User: The target is a bacterial cytokinin riboside 5'-monophosphate phosphoribohydrolase.

Target sequence: MISAVTVFCGSSDAVDAKYFAAARELGEKLAKRGWRLIYGGGGVGLMGVLAQAVLAAGGHVTGVIPRALLELGVGDATVSEVVVTDGLRDRKAIMDQRGDAFVGLPGGLGTLEEILEVMTLKQLAYHRKPIAVLDLDGFYEPLWAQIQRGIDLGFIKPEFLDLWYPAPDVDALLRYLESYKPHGYGLKW

Starting minibinder: QRRRYDLGLDLADLHDDFFQSLLREAFEKLEGMSYDEAYEKLLNAGFSEEEAEKMLEFYSLYQQ

Modelled complex:
């Protein structure tokens, strides 16, 4: 049962309008489902557009922000809840814990790091949550190709591909989350 | 030894997309300040001396 979704995404304003449109679409559709957004607390780039789309649609947004940045005046009081952390490390842990699902929008190296971290934790059975990325126009195809090469050469078990879903659009992504059944993986059975 | 872990101030962590978003907003709060003014503001917000120095180094690159 999904009630909250943690979304990893980039902060750049310099990307194509289609990425902003996808973030808005995701935010609106999360709110429509009554699913809370868990995000990194920032107000710019795709992150800001996503959070504002959820709020504008009457949904709930939880931002997770380190105290030092909050004390500096960073973070928008317009979100529904602010979780204040001691640093970046417990911020990441809280974002991972608070979501029932993980979603990656297109982003930079930090987004990639977060996606790989939750995939690795799932492989190790630290959680059983669904993981999806928005593979808009093949954005994540190079990552998938690298993972497949690792599988072909024996560095990565083939079952790793079952841990996540590169969705072609927001609707496919959300259908995957809605239909996900957390159970034993092929790595064991 | 929790200093490195509490704030996560490894240089690699400055590439975190979430942190970069917050950094942009933080840099806006420092706009127009001298180095000494910005440094003091960061310390007052709870950054360590090392973190404040790293933040200001990155800020000087951002202004270019």
């Amino acid at each position: 049962m999904i009630s909250a979704v943690t979304v990893f995404c980039g902060s750049s304003d310099a990307v194509d309008a289609k990425y902003f449109a996808a973030a808005r679409e995701l935010g609106e559709k999360l709110a429509k489902r009554g699913w809370r957004l868990i995000y990194g607390g920032g107000g710019v780039g795709l992150m800001g557009v996503l959070a504002q789309a959820v709020l504008a649609a009457g949904g709930h947004v939880t931002g997770v922000i380190p105290r030092a940045l909050l004390e500096l005046g960073v973070g928008d009081a317009t979100v529904s809840e602010v979780v204040v952390t001691d640093g970046l490390r417990d911020r990441k842990a809280i974002m991972d814990q608070r979501g029932d699902a993980f979603v990656g929008l297109p982003g930079g190296l930090g987004t990639l790091e977060e996606i790989l971290e939750v995939m690795t934790l799932k492989q190790l059975a630290y959680h059983r949550k669904p993981i999806a990325v928005l593979d808009l126009d093949g954005f994540y195809e190079p990552l998938w190709a690298q993972i497949q090469r690792g599988i072909d050469l024996g560095f990565i078990k083939p079952e790793f591909l079952d841990l996540w879903y590169p969705a072609p659009d927001v609707d496919a992504l959300l259908r995957y989350l809605e239909s996900y059944k957390p159970h034993g993986y092929g790595l064991k059975w | 030894q929790r200093r490195r872990y509490d704030l996560g101030l490894d240089l690699a962590d400055l590439h975190d997309d979430f942190f970069q978003s917050l950094l942009r907003e933080a840099f806006e709060k420092l706009e127009g300040m001298s180095y000494d003014e910005a440094y003091e503001k960061l310390l007052n917000a709870g950054f360590s001396e090392e973190e404040a120095e790293k933040m200001l180094e990155f800020y000087s690159l951002y202004q270019q």

All structures and binding effects here are a model's predictions, presumably sensible estimates but never measured.

What does Ala12Lys + Arg24Gln do to the binder, which starts without a reliable pose?

Reply: Predicted affinity rises, and both mutations stay. Lys12 sits near the target's like-charged Arg89, and Gln24 grazes target Val44. These contacts hardly explain the gain.

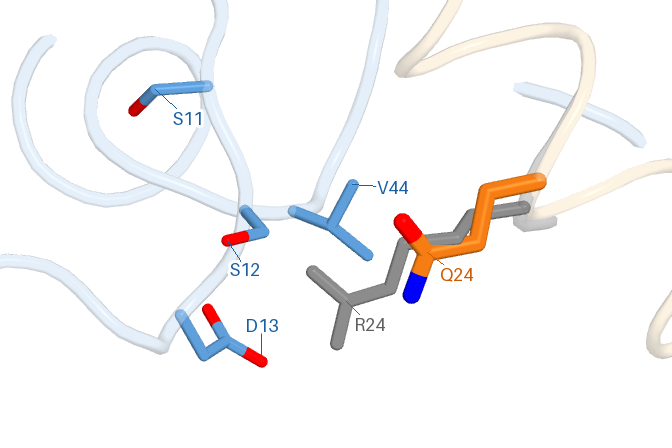
Arg24Gln near target Ser11, Asp13 and Val44, with the old side chain gray, the new orange and the target blue. Dashes in these pictures mark polar contacts in a single prediction; the text counts only contacts that most of the models share.

User: Arg3Lys + Tyr5Phe + Leu7Met? In this loop, Arg3 is free, Tyr5 touches target Arg67, and Leu7 touches target Pro66, Leu69 and Leu88.

Reply: Predicted binding is essentially unchanged, so none is kept. Phe5 only brushes Arg67, while Met7 retains the backbone hydrogen bond to Leu88 and similar hydrophobic packing.

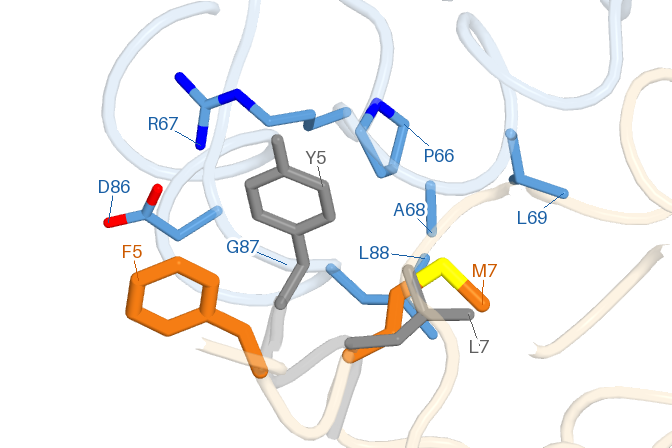
Leu7Met and Tyr5Phe beside target Pro66, Arg67 and Leu88.

User: Leu9Ile + Asp13Leu + Phe47Leu? Leu9 grazes target Leu88, Asp13 pairs with target Arg89, and Phe47 contacts target Ala68 and Leu72.

Reply: The predicted loss is large, with no dependable pose. Removing the salt bridge could contribute, though no mutation is isolated.

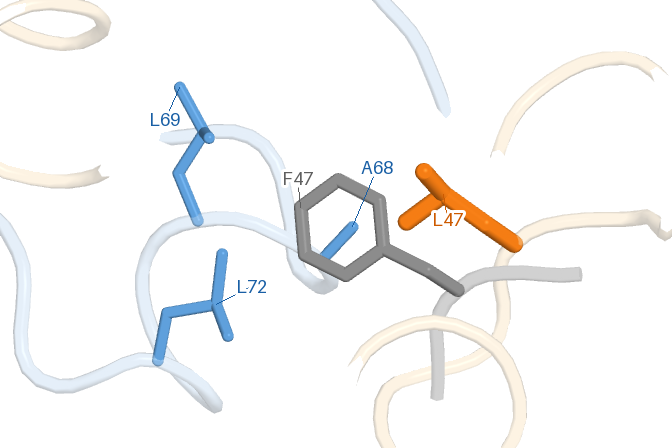
Phe47Leu with target Ala68, Leu69 and Leu72.

User: Leu7Met + Asp17Glu? Leu7 lies against target Leu88; Asp17, in helix 2, hydrogen-bonds to target Gly108, Gly110 and Thr111.

Reply: Predicted affinity falls. Met7 adds target Ala68, but Glu17 keeps only the Gly108 bond, perhaps because its longer chain fits poorly here.

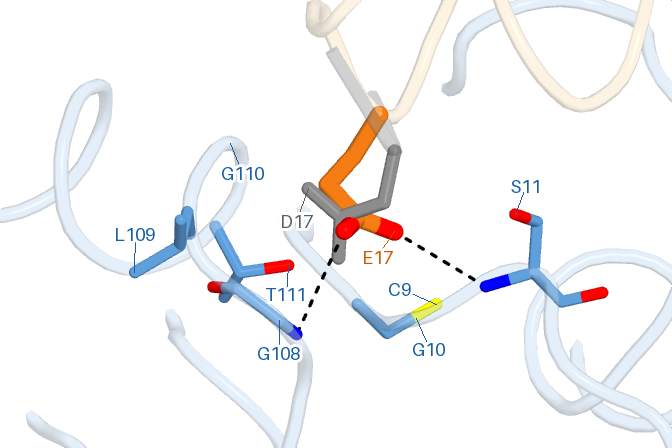
Asp17Glu beside target Gly108, Gly110 and Thr111.

User: And Leu7Met + Asp17Glu + Phe18Ser? Phe18 rests on target Phe8, Lys92, Met95 and Gly110.

Reply: This is a predicted gain, and all three carry forward. Ser18 hydrogen-bonds to target Arg91, and Glu17 to target Ser11, Gly108 and Thr111. Only Phe18Ser separates this from the previous variant, so removing the ring plausibly lets glutamate settle between these glycine-rich loops.

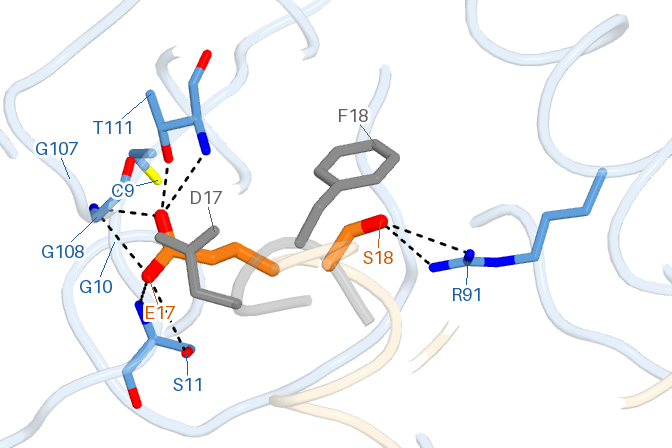
Asp17Glu and Phe18Ser with target Ser11, Arg91 and Thr111.

User: Met7Leu + Phe19Ile + Glu25Leu? Met7 and Phe19 both touch target Leu69 and Leu88; Glu25 bonds to the backbone of target Gly43 and Gly75.

Reply: Predicted binding is reduced. Leu7 loses target Ala68, Ile19 loses Leu69, and Leu25 cannot replace glutamate's hydrogen bonds. Any could matter.

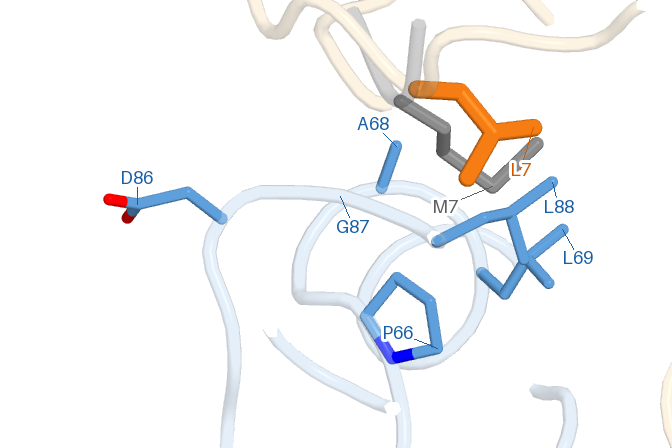
Met7Leu near target Pro66, Ala68 and Leu88.

User: Lys12Ala + Ser21Asn + Gln24Arg? Lys12 brushes target Arg89, Ser21 bonds to target Gly43 and Val44, and Gln24 to target Ser11.

Reply: Together they are predicted to diminish binding. Ala12 touches nothing steadily. Arg24 gains a salt bridge with the target's Asp13, but Asn21 loses Gly43, possibly being too bulky for that loop.

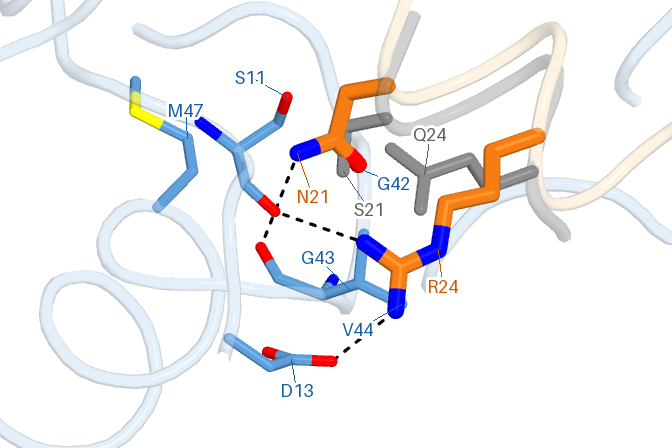
Ser21Asn and Gln24Arg near target Asp13, Gly43 and Val44.

User: Ser21Val + Leu22Met + Leu42Tyr? Ser21 bonds to the target's Gly43 loop, Leu22 contacts target Gly41, Gly42, Leu69 and Val74, and Leu42 meets target Leu72.

Reply: Predicted affinity drops sharply, and the pose becomes uncertain. Valine lacks serine's hydroxyl and the other replacements may crowd the interface, but the cause is unresolved.

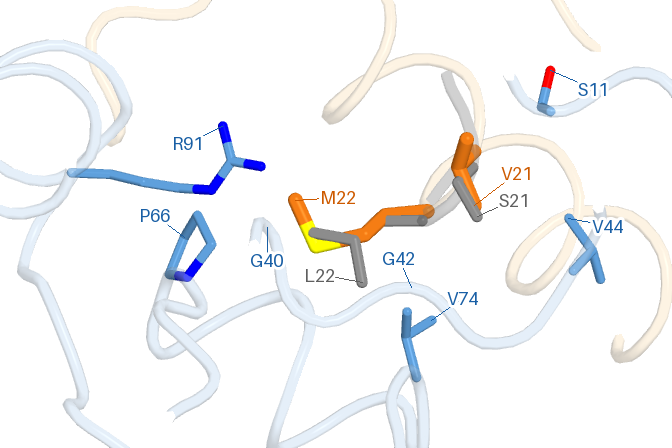
Leu22Met and Ser21Val with target Gly42, Val44 and Val74.

User: Met7Ser + Leu22Asn? Both old residues cover hydrophobic target surface, including Leu69.

Reply: A large predicted loss follows. Ser7 has no lasting contact; Asn22 bonds to target Arg91 but leaves target Gly41 and Gly42. Small polar groups probably cover this surface poorly.

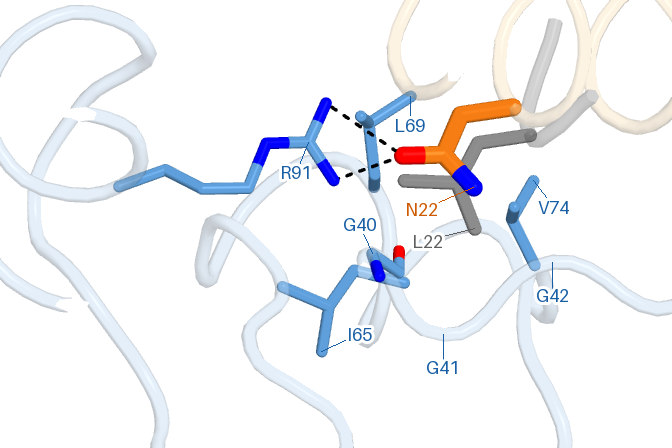
Leu22Asn among target Leu69, Val74 and Arg91.

User: Leu9Ile + Gln20Glu? Leu9 skims target Leu88, and Gln20 hydrogen-bonds to target Ser11.

Reply: Predicted binding is greatly reduced. Ile9 packs against Leu88, but Glu20 loses the Ser11 bond, and binder Glu17 and Gln24 also lose hydrogen bonds. Another negative charge near Glu17 may disturb this network.

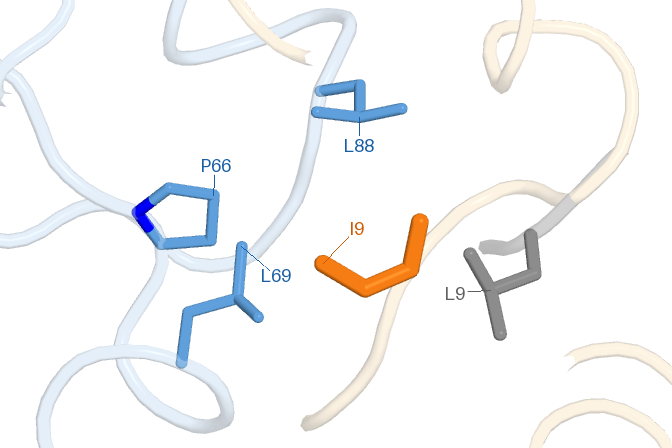
Leu9Ile beside target Pro66, Leu69 and Leu88.

User: Tyr5Phe + Leu11Lys + His15Gln? Tyr5 contacts target Arg67, Ala68 and Glu71, Leu11 is free, and His15 grazes target Gly110 and Glu113.

Reply: The set is predicted to boost binding and joins the best design so far. Phe5 touches Arg67 and target Asp86, Lys11 stays free, and Gln15 remains peripheral. Binder Lys12 forms a salt bridge with Glu113, which may help.

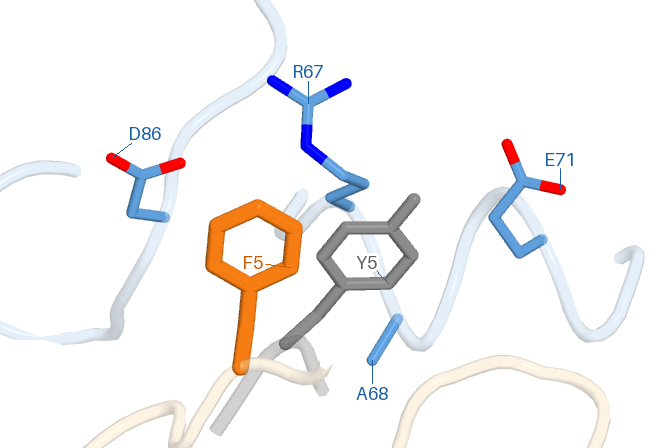
Tyr5Phe with target Arg67, Ala68, Glu71 and Asp86.

User: Asp10Lys + Asp16Asn + Leu61Lys? Only Asp16 has a steady neighbor, the target's like-charged Glu114.

Reply: Predicted affinity declines. Asn16 hydrogen-bonds to Glu114 and Lys61 is free, but Lys10 approaches the target's positive Arg89, and binder Lys12 loses its salt bridge. The altered charges may outweigh the new bond.

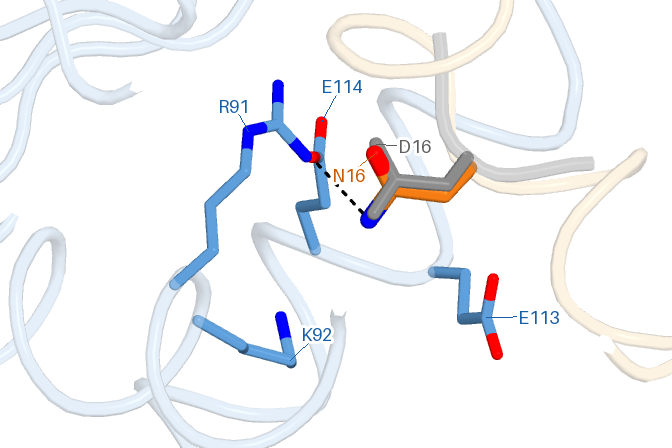
Asp16Asn near target Arg91, Glu113 and Glu114.

User: Lys12Val + Lys29Tyr + Phe47Asn? The old residues meet target Glu113, Gly73 and Ala68, respectively.

Reply: The predicted loss is severe, leaving no trustworthy pose. Losing both a salt bridge and aromatic packing is a possible reason.

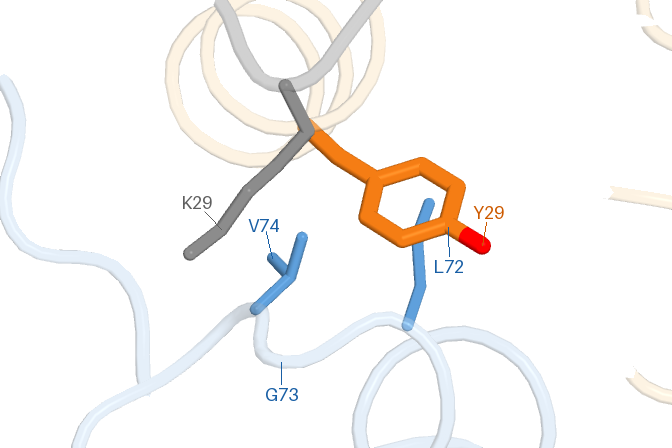
Lys29Tyr, overlaid on the earlier design's pose, near target Leu72, Gly73 and Val74.

User: Asp13Lys + Phe47Tyr? Binder Asp13 pairs with target Arg89, and Phe47 leans on target Ala68.

Reply: Predicted affinity plunges, with no clear pose. Lysine would repel Arg89, and tyrosine would bring a hydroxyl to a hydrophobic patch; either could be responsible.

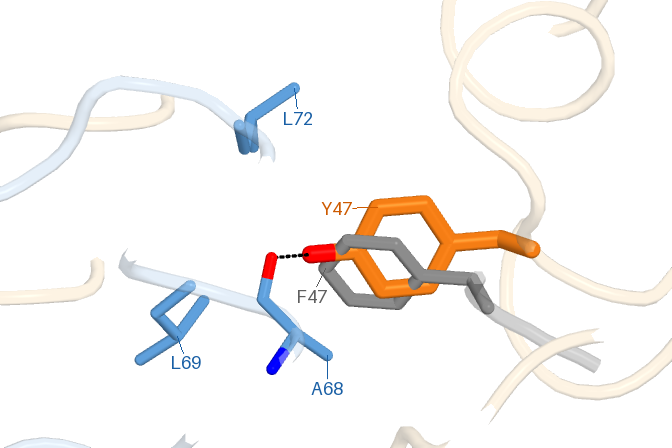
Phe47Tyr beside target Ala68, Leu69 and Leu72.

User: Met7Leu + Asp16Asn + Ser60Ala? Met7 covers target Pro66, Ala68, Leu69 and Leu88, Asp16 neighbors target Glu114, and Ser60 is free.

Reply: The result is a predicted loss. Asn16 bonds to Glu114 again and Ala60 makes no contact. Leu7 packs only against Pro66, so thinner coverage may contribute.

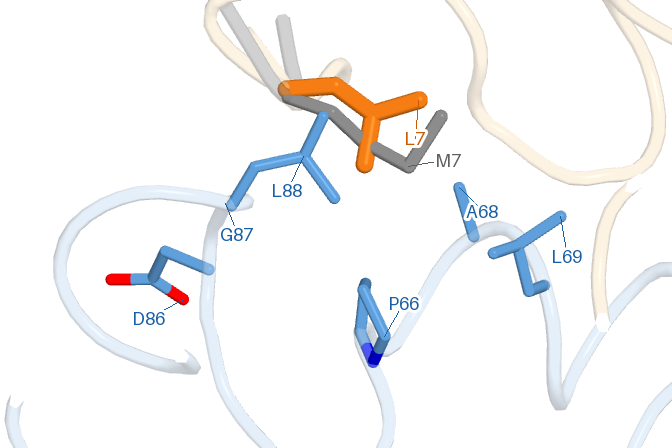
Met7Leu with target Pro66, Leu69 and Leu88.

User: Asp10Lys + Ser48Thr + Glu51Asp? None of the old residues steadily touches the target.

Reply: Predicted binding is improved, and all three are kept. The new residues make no steady contacts either, but binder Phe47 now also reaches target Leu69 and Leu72, while Lys12 loses its salt bridge. The benefit may be indirect, through repositioning the Phe47 loop.

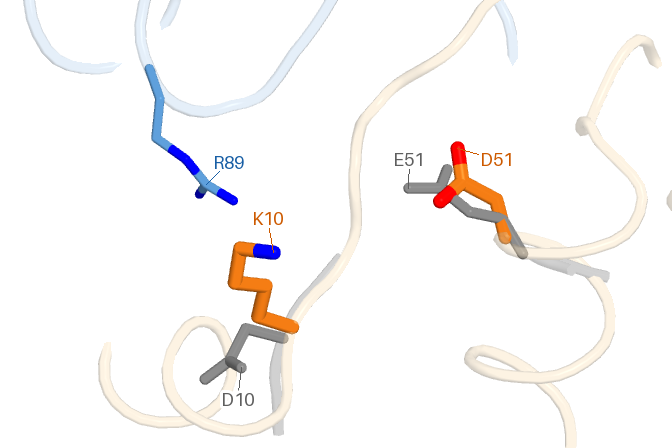
Asp10Lys and Glu51Asp, shown with target Arg89.

User: Leu9Tyr + Asp13Trp + Ala45Asn? Leu9 and Asp13 touch target Leu88, Asp13 also pairs with target Arg89, and Ala45 meets target Glu71 and Leu72.

Reply: Predicted binding is far weaker, and no convincing pose emerges. All three add bulk, and tryptophan cannot form the salt bridge; either effect may count.

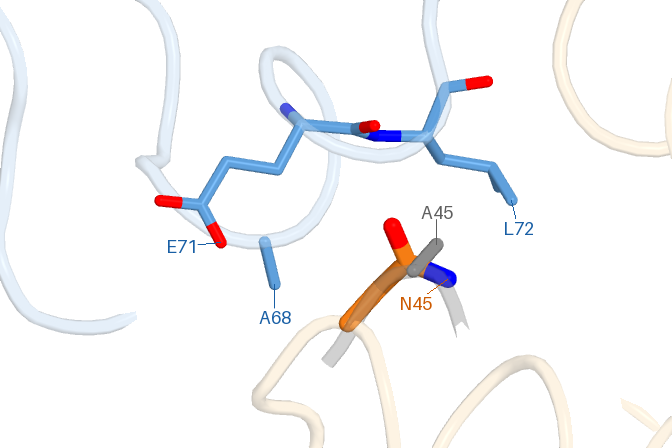
Ala45Asn near target Ala68, Glu71 and Leu72.

User: Glu17His + Phe19Tyr + Gln24His? Glu17 bonds to target Ser11, Gly108 and Thr111, Phe19 contacts target Leu69 and Leu88, and Gln24 bonds to Ser11.

Reply: Predicted affinity falls. His17 shifts to target Leu109 and Glu113, Tyr19 trades Leu69 for target Lys92, and His24 loses contact. Histidine probably cannot match a carboxylate at accepting the loops' hydrogen bonds.

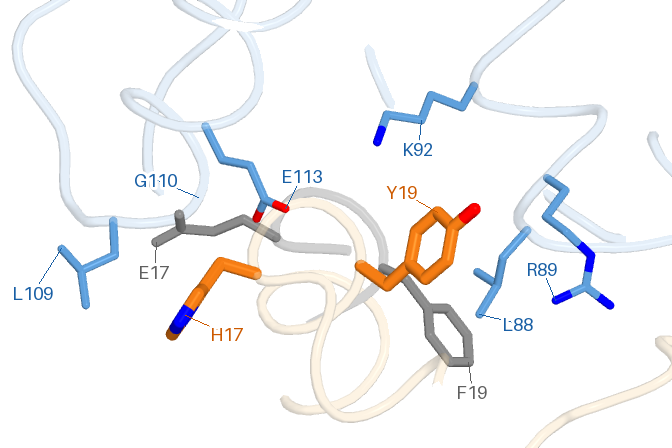
Glu17His and Phe19Tyr near target Leu88, Lys92 and Glu113, with the old binder overlaid on the new pose.

User: Which design is best overall, and what does this target want?

Reply: The variant that adds Asp10Lys + Ser48Thr + Glu51Asp is best, with a confidently modelled interface and a large predicted gain over the start.

Final sequence: QRRRFDMGLKKKDLQDESFQSLLQEAFEKLEGMSYDEAYEKLLNAGFTEEDAEKMLEFYSLYQQ

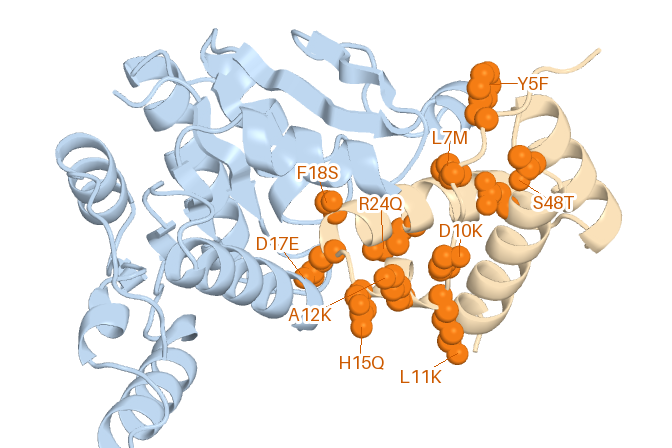
The final complex, with the target pale blue, the binder pale orange and side chains changed from the start as orange spheres.

The predictions favor a polar core along binder helix 2. Glu17 bonds to target Ser11, Gly108 and Thr111, helped by a small Ser18 facing target Arg91. Binder Ser21 and Glu25 engage the target backbone at Val44, Gly43 and Gly75, while neutral Gln20 and Gln24 bond to Ser11.

Beside this, they favor hydrophobic binder residues Met7, Phe19, Leu22 and Phe47 over the target's Pro66, Leu69, Leu72, Val74 and Leu88, plus an acidic binder Asp13 opposite target Arg89.

They disfavor losing that acid, pairing Glu17 with a bulky residue 18, enlarging Ser21, adding negative charge at position 20, and making the hydrophobic contacts polar. Most mutations come in groups, so these individual preferences remain inferences.